# Fitting an antibody to a deazaflavin-dependent oxidoreductase

A glutamate on a loop of the target sits where the two chains of the starting antibody meet, touched by both. That target is a nitroreductase family deazaflavin-dependent oxidoreductase from Actinomycetota, and the binder is an Fv with a heavy chain (HC) and a light chain (LC).

Target sequence: MPMPKWWGHVNKRVFNPLTMALGKSPVLIHVGRVSGATYRTPLDAHPVDGGYLFILVYGSGSDWVRNVLAAGGARLRVDGREVELAAPRLLGEAEAFRALSEEVTRPPRLLRITEFLRMDLVTA

Starting antibody: VH: EVQLVESGGGLVQPGGSLRLSCAASGFTVSDYAIHWVRKAPGKGLEWVARINLWQGSTRYADSVKGRFTISADTSKNTAYLQMNSLRAEDTAVYYCSRPLSTSQPALAYWGQGTLVTVSS VL: DIQMTQSPSSLSASVGDRVTITCRASQDIYIYLAWYQEKPGKAPKLLIYSATTLQSGVPSRFSGSRSGTDFTLTISSLQPEDFATYYCQQSKKSPLTFGQGTKVEIK

The predicted pose of the binder on its target:
Amino acid sequence: MPMPKWWGHVNKRVFNPLTMALGKSPVLIHVGRVSGATYRTPLDAHPVDGGYLFILVYGSGSDWVRNVLAAGGARLRVDGREVELAAPRLLGEAEAFRALSEEVTRPPRLLRITEFLRMDLVTA
Amino acid sequence: EVQLVESGGGLVQPGGSLRLSCAASGFTVSDYAIHWVRKAPGKGLEWVARINLWQGSTRYADSVKGRFTISADTSKNTAYLQMNSLRAEDTAVYYCSRPLSTSQPALAYWGQGTLVTVSS
Amino acid sequence: DIQMTQSPSSLSASVGDRVTITCRASQDIYIYLAWYQEKPGKAPKLLIYSATTLQSGVPSRFSGSRSGTDFTLTISSLQPEDFATYYCQQSKKSPLTFGQGTKVEIK
């Protein structure tokens, strides 16, 4: 099954293994809800007021999302530092896009991504 | 290393045309938005235009709509600003710029600029 | 369009002074406010993004703050290399807009 030409651009922007390998993409550090093991998941993290917003390309049923919801948070390596995040909650498209800039690169409409996750920075 | 190098500036008469180039290295122009920002003598910074090849979209300031066209050539890793119907108020140093990341739109990378002078 | 009202337009200060520059957005831009430094003959330099986040390589004497649609750039102890023109810029919505600029001059 041949992929459309634009599909390579989607994977590059949403999941960029070269950017992760060079230490440029954020990495979510989360605890397995069953195993208790630590997992590292490269992803885009969009800074918002008091926290970070995540576009759920694979939906809220993905393992990292379920881990974060079960643990009540995660740690995030971003901008050369590690921050602690808490209060994970799902958002709909309307609330998410009110918070995001028009200039943030968005997934193509064809992917029909409608689920978003917000977490808050832990103060102190 | 991310670098942007502008070229194509010069002296042009009112009503004339000029094409600016923004040669990119250290990243692929199809992966990030490319912006043009200008600084006229005695004035502040003014955003001019942006192209995002990933999203297939362009945006322009009202002051240049219908006269300027932003484009890019991925085979040359270069963005362009075609400036038509130039006016004296278009005289400025023109910069191309790139956002910090796909999730952070602040303009972190800048070229050194190219001067456009529109004068009789 | 979102208008950015920056003040003051200029100020005079001495080395070691605390300098404060403000920007007000005409509508909510959330955290999408950046601060730039511009010196004659040089490209603008990003200092602060997301309203409060210090760009890599920028000295810690620079800081940004936000209260609603009011934003502040602070230089805690002015250094000789800080005499420049400073701009805020919103990146929430196109067209992207800059404040009018603040020229910081030696007293």

Every structure and change in binding here is computed, and none is measured. Binder residues carry HC or LC, and unprefixed residues are the target's. Numbering runs sequentially along each chain, with no antibody scheme. Each mutant is built on the baseline, the best design so far, and compared with it.

1. Would HC R to L at position 50, with LC S to T at position 94, loosen the binder's hold? Yes, by prediction, so the baseline stays. HC R50 forms a salt bridge with that loop glutamate, E103, whereas leucine only rests against it. LC T94 adds a hydrogen bond to E102 and touches E103, but HC P105 loses its contact there. Leaving E103 with no positive partner may be the cost.

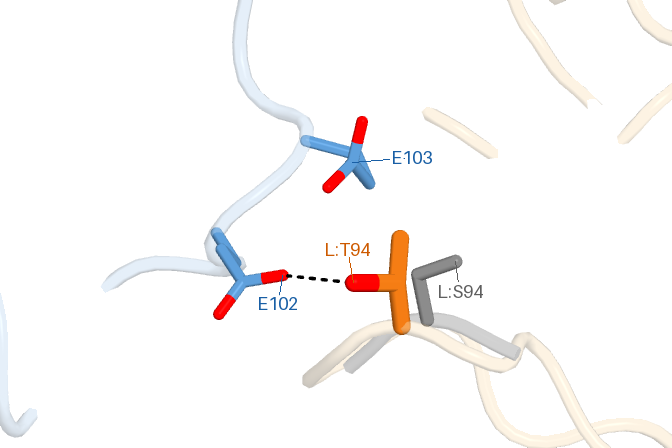
LC S to T at position 94, with the old side chain gray, the new one orange, and target E102 and E103 blue. These views use one predicted model apiece and draw its polar contacts as dashes; the text counts only contacts that most of the models share.

2. Does HC W to Q at position 54, with HC S to T at position 103, weaken or strengthen binding? It strengthens predicted binding, and both carry forward. The tryptophan lies against H9, V10, R13, T105 and P108 and bonds to the R106 backbone, while glutamine keeps only T105. The salt bridge from HC D31 to K12 also goes. Threonine, with its extra methyl, extends contact from H46 to D44 and A45, which may outweigh these losses, though neither substitution is tested alone.

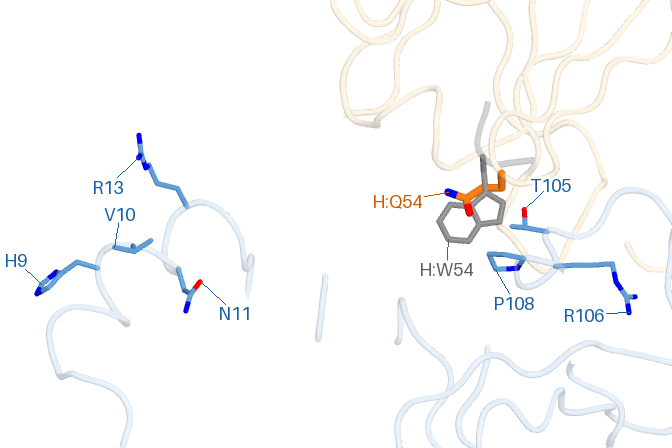
HC W to Q at position 54, near target H9, R13, T105, R106 and P108.

3. Does HC Q to I at position 55, with HC T to S at position 102, at least match the baseline? It roughly matches in the prediction, and the baseline stays. Hydrogen bonds to the backbones of V104 and T105 give way to glancing contacts, suggesting that those bonds are dispensable.

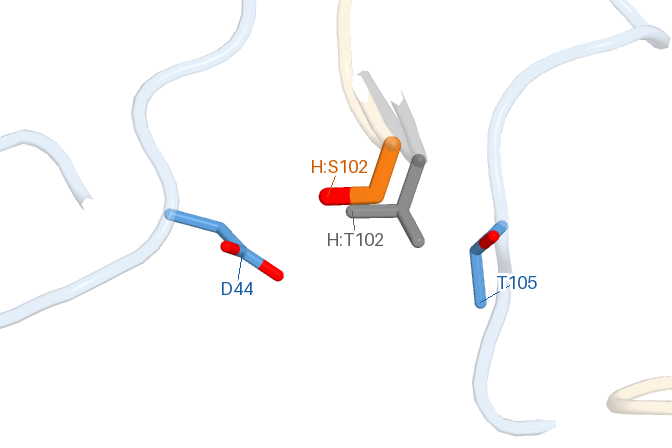
HC T to S at position 102, beside target D44 and T105.

4. What is the verdict on HC P to A at position 105, with LC L to E at position 96? Unfavourable: predicted binding falls sharply, and the pair is dropped. Both positions still touch E103, but LC E96 puts a negative charge beside it. Repulsion is a likely cause, and losing proline may also loosen CDR-H3.

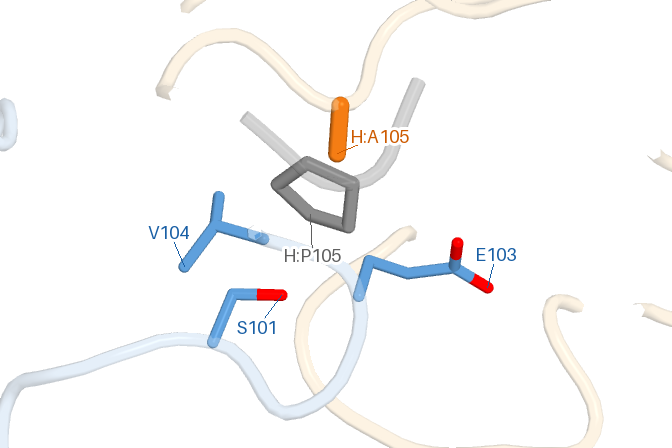
HC P to A at position 105, with target S101, E103 and V104.

5. How would the binder fare with HC N to L at position 52? Likely on par with the baseline, which stays. The CDR-H2 asparagine only grazes T105, and leucine brushes E102 through T105 without settling against any of them.

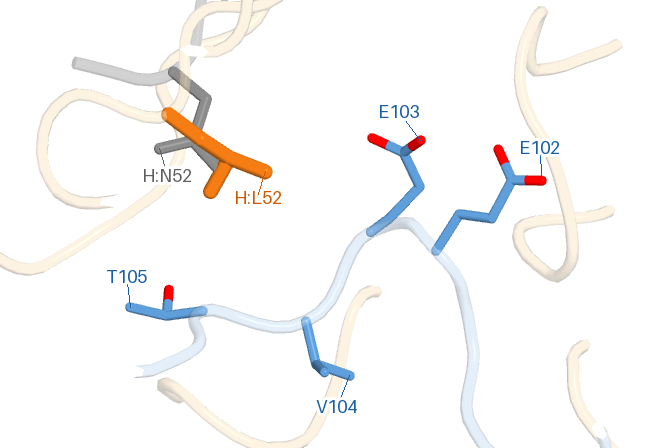
HC N to L at position 52, alongside target E102 through T105.

6. Is complex formation favoured by HC N to Y at position 52, with LC I to L at position 31? It is predicted to be about unchanged, so neither is kept. Tyrosine reaches T105 and hydrogen bonds to it, while HC Q54 loses touch with that residue. In CDR-L1, leucine keeps V48 and D49 but gives up P47. Gains and losses may cancel.

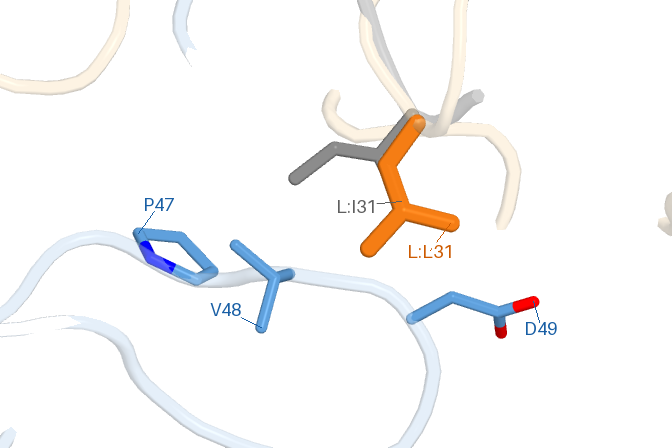
LC I to L at position 31, against target P47, V48 and D49.

7. Would LC I to L at position 31, with LC K to I at position 92, compromise the hold? Yes, the modelled hold weakens, and the baseline stands. LC K92 in CDR-L3 hydrogen bonds to the backbones of R98 and L100, at the end of a helix. Isoleucine cannot do this with its side chain and lies against S101 instead. LC L31 loses D49 here, but it was tolerated in the previous mutant, so suspicion falls on the missing lysine.

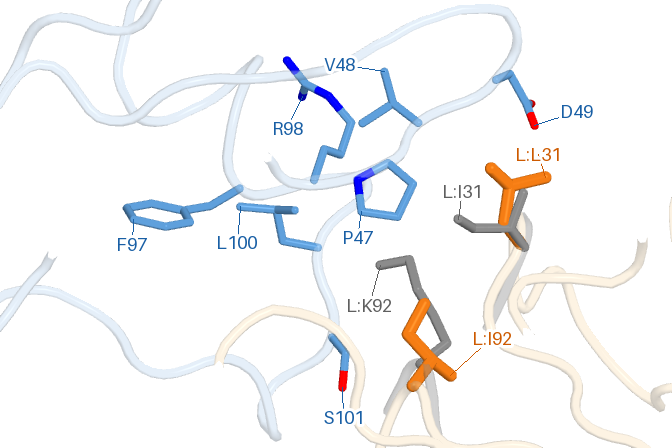
LC K to I at position 92 and LC I to L at position 31, with target P47 through D49, R98, L100 and S101.

8. Does LC K to Q at position 92, with LC S to R at position 94, weaken or strengthen binding? It weakens computed binding and is set aside. Arginine adds a salt bridge to E103 and more contact with E102, yet glutamine loses the bonds to R98 and L100. Backbone carbonyls at a helix end suit a positive charge, which could explain why both mutants lacking this lysine suffer.

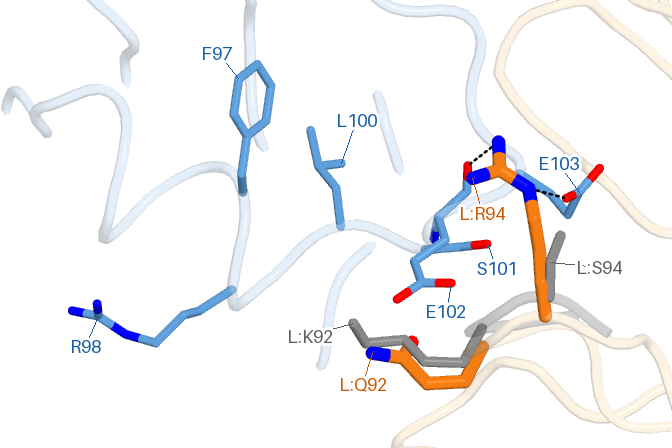
LC K to Q at position 92 and LC S to R at position 94, with target R98, L100, E102 and E103.

9. Is HC Q to D at position 55, with HC T to V at position 102, at least as good as the baseline? Yes, it is predicted to surpass it, and becomes the new baseline. Aspartate trades a bond to the V104 backbone for contact with T105. Valine leaves T105 for H9 and R13, whose ring and carbon stem can suit a nonpolar neighbour. HC D31 also regains K12, and HC N52 bonds to T105, so the benefit may be spread across the rearrangement.

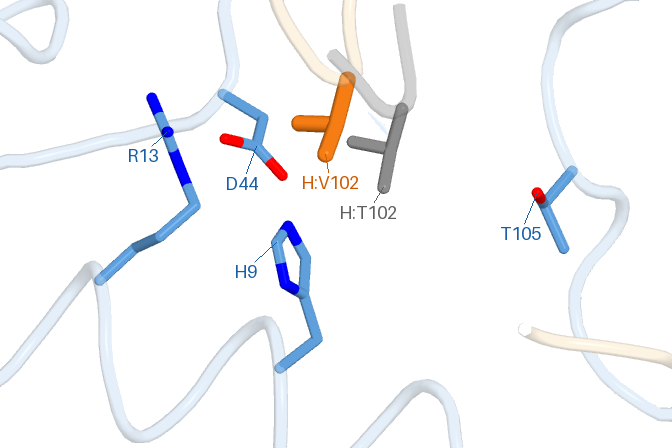
HC T to V at position 102, among target H9, R13, D44 and T105.

10. What verdict goes to HC L to G at position 53, with LC Y to W at position 32? Unfavourable: expected binding drops, and neither is kept. Glycine gives up a faint contact with K5. Tryptophan still lies against L100 and S101, but loses the tyrosine's hydrogen bonds to the P47 and S101 backbones. Those bonds may matter, though glycine's flexibility could also contribute.

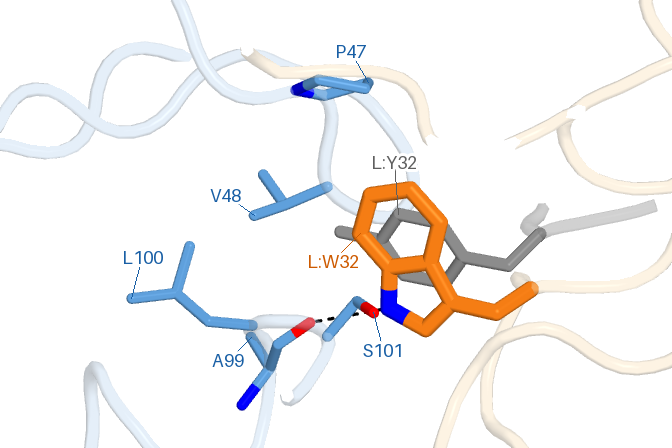
LC Y to W at position 32, with target P47, A99, L100 and S101.

11. How would a binder carrying HC D to H at position 31 and LC Y to H at position 32 fare? Probably level with the baseline, which remains. HC H31 loses H9 and K12. LC H32 drops the same backbone bonds that tryptophan did, so their loss alone seems unlikely to explain the previous result. Ring size may matter more.

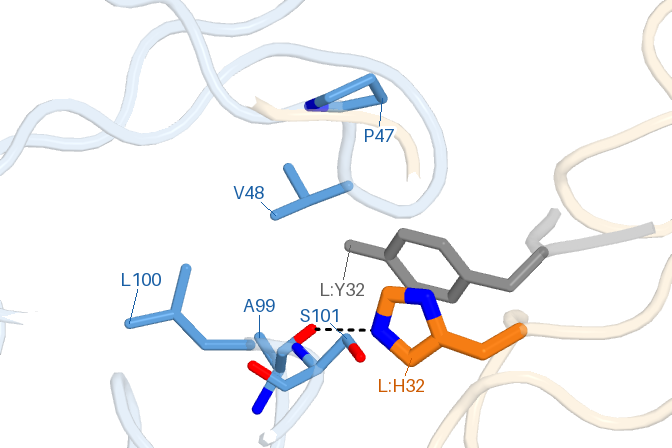
LC Y to H at position 32, with target P47, A99, L100 and S101.

12. Is complex formation favoured or disfavoured by LC T to L at position 53? Favoured, in the model, and leucine carries forward. The CDR-L2 threonine has no lasting contact, whereas leucine reaches R81, plausibly covering the arginine's nonpolar stem. Hydrogen bonds also appear from HC Q104 to D79 and from HC D31 to H9. Here the gain traces to one substitution.

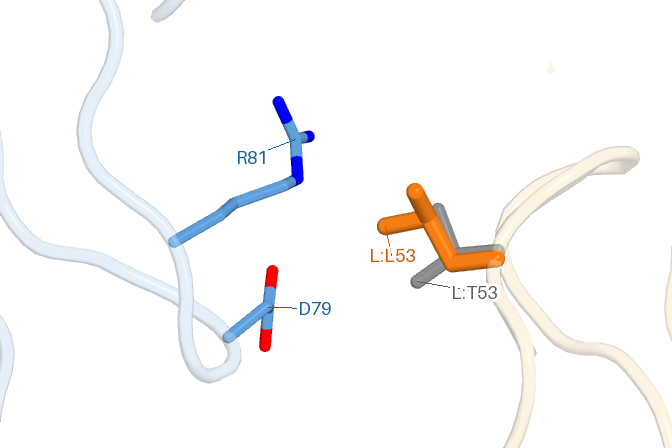
LC T to L at position 53, near target D79 and R81.

13. Would LC Y to G at position 30, with LC S to Y at position 91, compromise the hold? Unlikely: it is predicted to tighten, and both join the baseline. Glycine gives up most of the contact with D49, LC Y91 keeps the serine's backbone bond to S101, and HC Q104 now meets P47. These contacts do not clearly explain the gain.

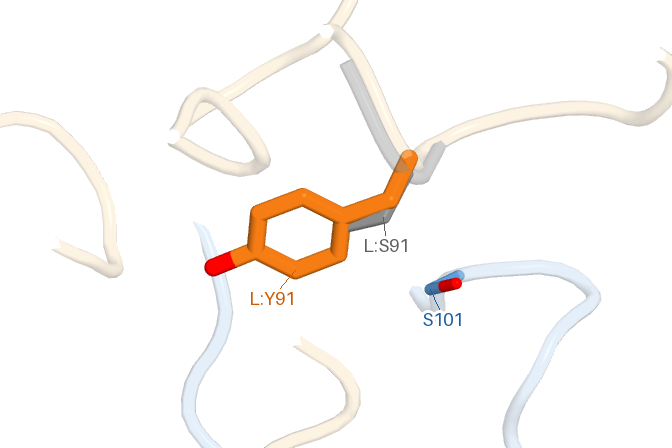
LC S to Y at position 91, beside target S101.

14. Does HC D to Y at position 31, with LC Y to W at position 32, weaken or strengthen binding? It greatly weakens predicted binding and is discarded. HC Y31 loses H9 and K12, while tryptophan again loses bonds to P47 and S101, despite reaching V104. Histidines at these positions shed similar contacts without evident harm, so bulk is a plausible culprit.

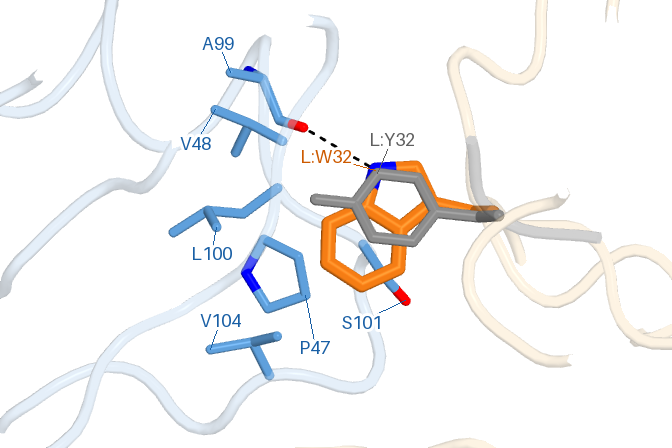
LC Y to W at position 32, with target P47, A99, L100, S101 and V104.

15. Can HC R to T at position 50, with HC L to E at position 53, keep up with the baseline? Yes, it about equals it in the prediction, without replacing it. Glutamate turns a faint contact with K5 into a salt bridge. Threonine loses E103, but HC R59 takes over that salt bridge, perhaps cushioning the loss.

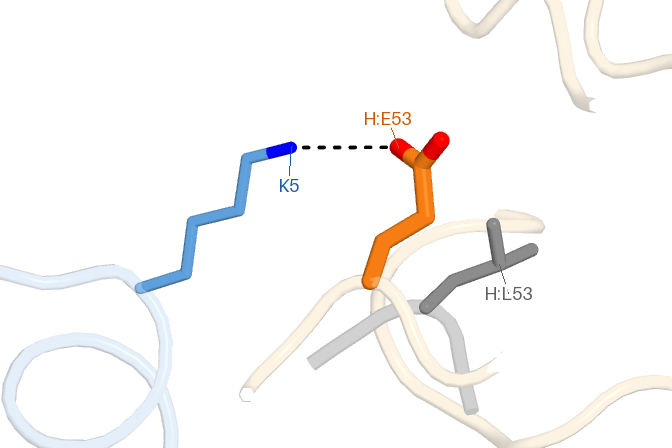
HC L to E at position 53, near target K5.

16. What is the verdict on HC R to Q at position 50 alone? Neutral: computed binding is flat, and arginine stays. Glutamine hydrogen bonds to E103 while HC R59 again supplies the salt bridge. No such replacement appears in the first mutant, suggesting that E103 wants a positive partner but accepts it from either position.

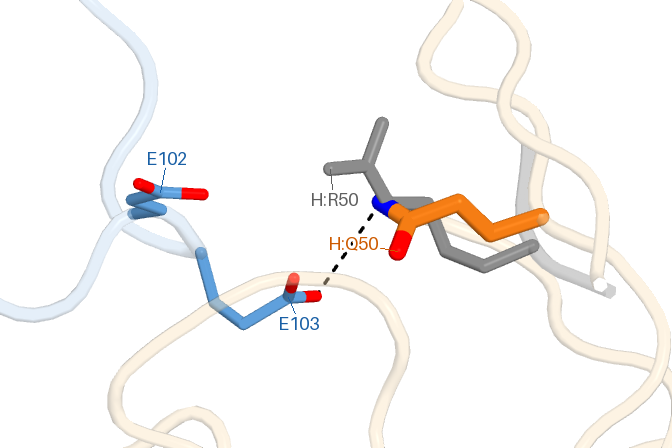
HC R to Q at position 50, with target E102 and E103.

17. How would the binder fare with HC T to S at position 103 and LC L to W at position 53? Likely about the same, so the baseline holds. Serine keeps H46 and bonds to the A45 backbone but loses D44. Tryptophan spreads beyond R81 onto V78, D79 and V83, possibly offsetting that loss and reduced HC contact with H9 and P47.

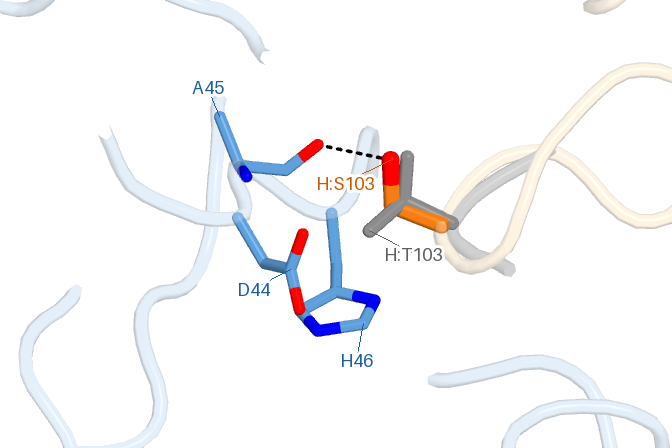
HC T to S at position 103, beside target D44, A45 and H46.

The best design overall is mutant 13, predicted to bind far better than the start, with a confidently modelled interface. It carries HC Q54, D55, V102 and T103, and LC G30, L53 and Y91.

Final antibody: VH: EVQLVESGGGLVQPGGSLRLSCAASGFTVSDYAIHWVRKAPGKGLEWVARINLQDGSTRYADSVKGRFTISADTSKNTAYLQMNSLRAEDTAVYYCSRPLSVTQPALAYWGQGTLVTVSS VL: DIQMTQSPSSLSASVGDRVTITCRASQDIGIYLAWYQEKPGKAPKLLIYSATLLQSGVPSRFSGSRSGTDFTLTISSLQPEDFATYYCQQYKKSPLTFGQGTKVEIK

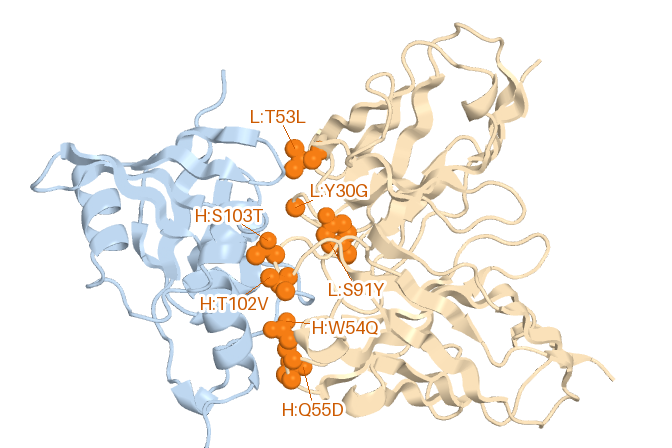
The final complex, with the target pale blue, the binder pale orange and side chains that differ from the start as orange spheres.

So what does this target want? The predictions favour a close fit along R98 to T105: lysine at LC 92 for the exposed backbone, tyrosine or perhaps histidine at LC 32, and an arginine at HC 50 or HC 59 paired with E103, with nonpolar LC L96 and HC P105 alongside.

Around that core, they favour a hydrophobic side chain at LC 53 against R81. Threonine at HC 103 against D44 to H46, valine at HC 102 against R13, and polar HC Q54 and HC D55 beside T105 are also favoured, though each arrives in a pair, as do LC G30 and LC Y91. The predictions argue against an acid next to E103, tryptophan at LC 32 and replacing LC K92, although these warnings also rest on paired substitutions.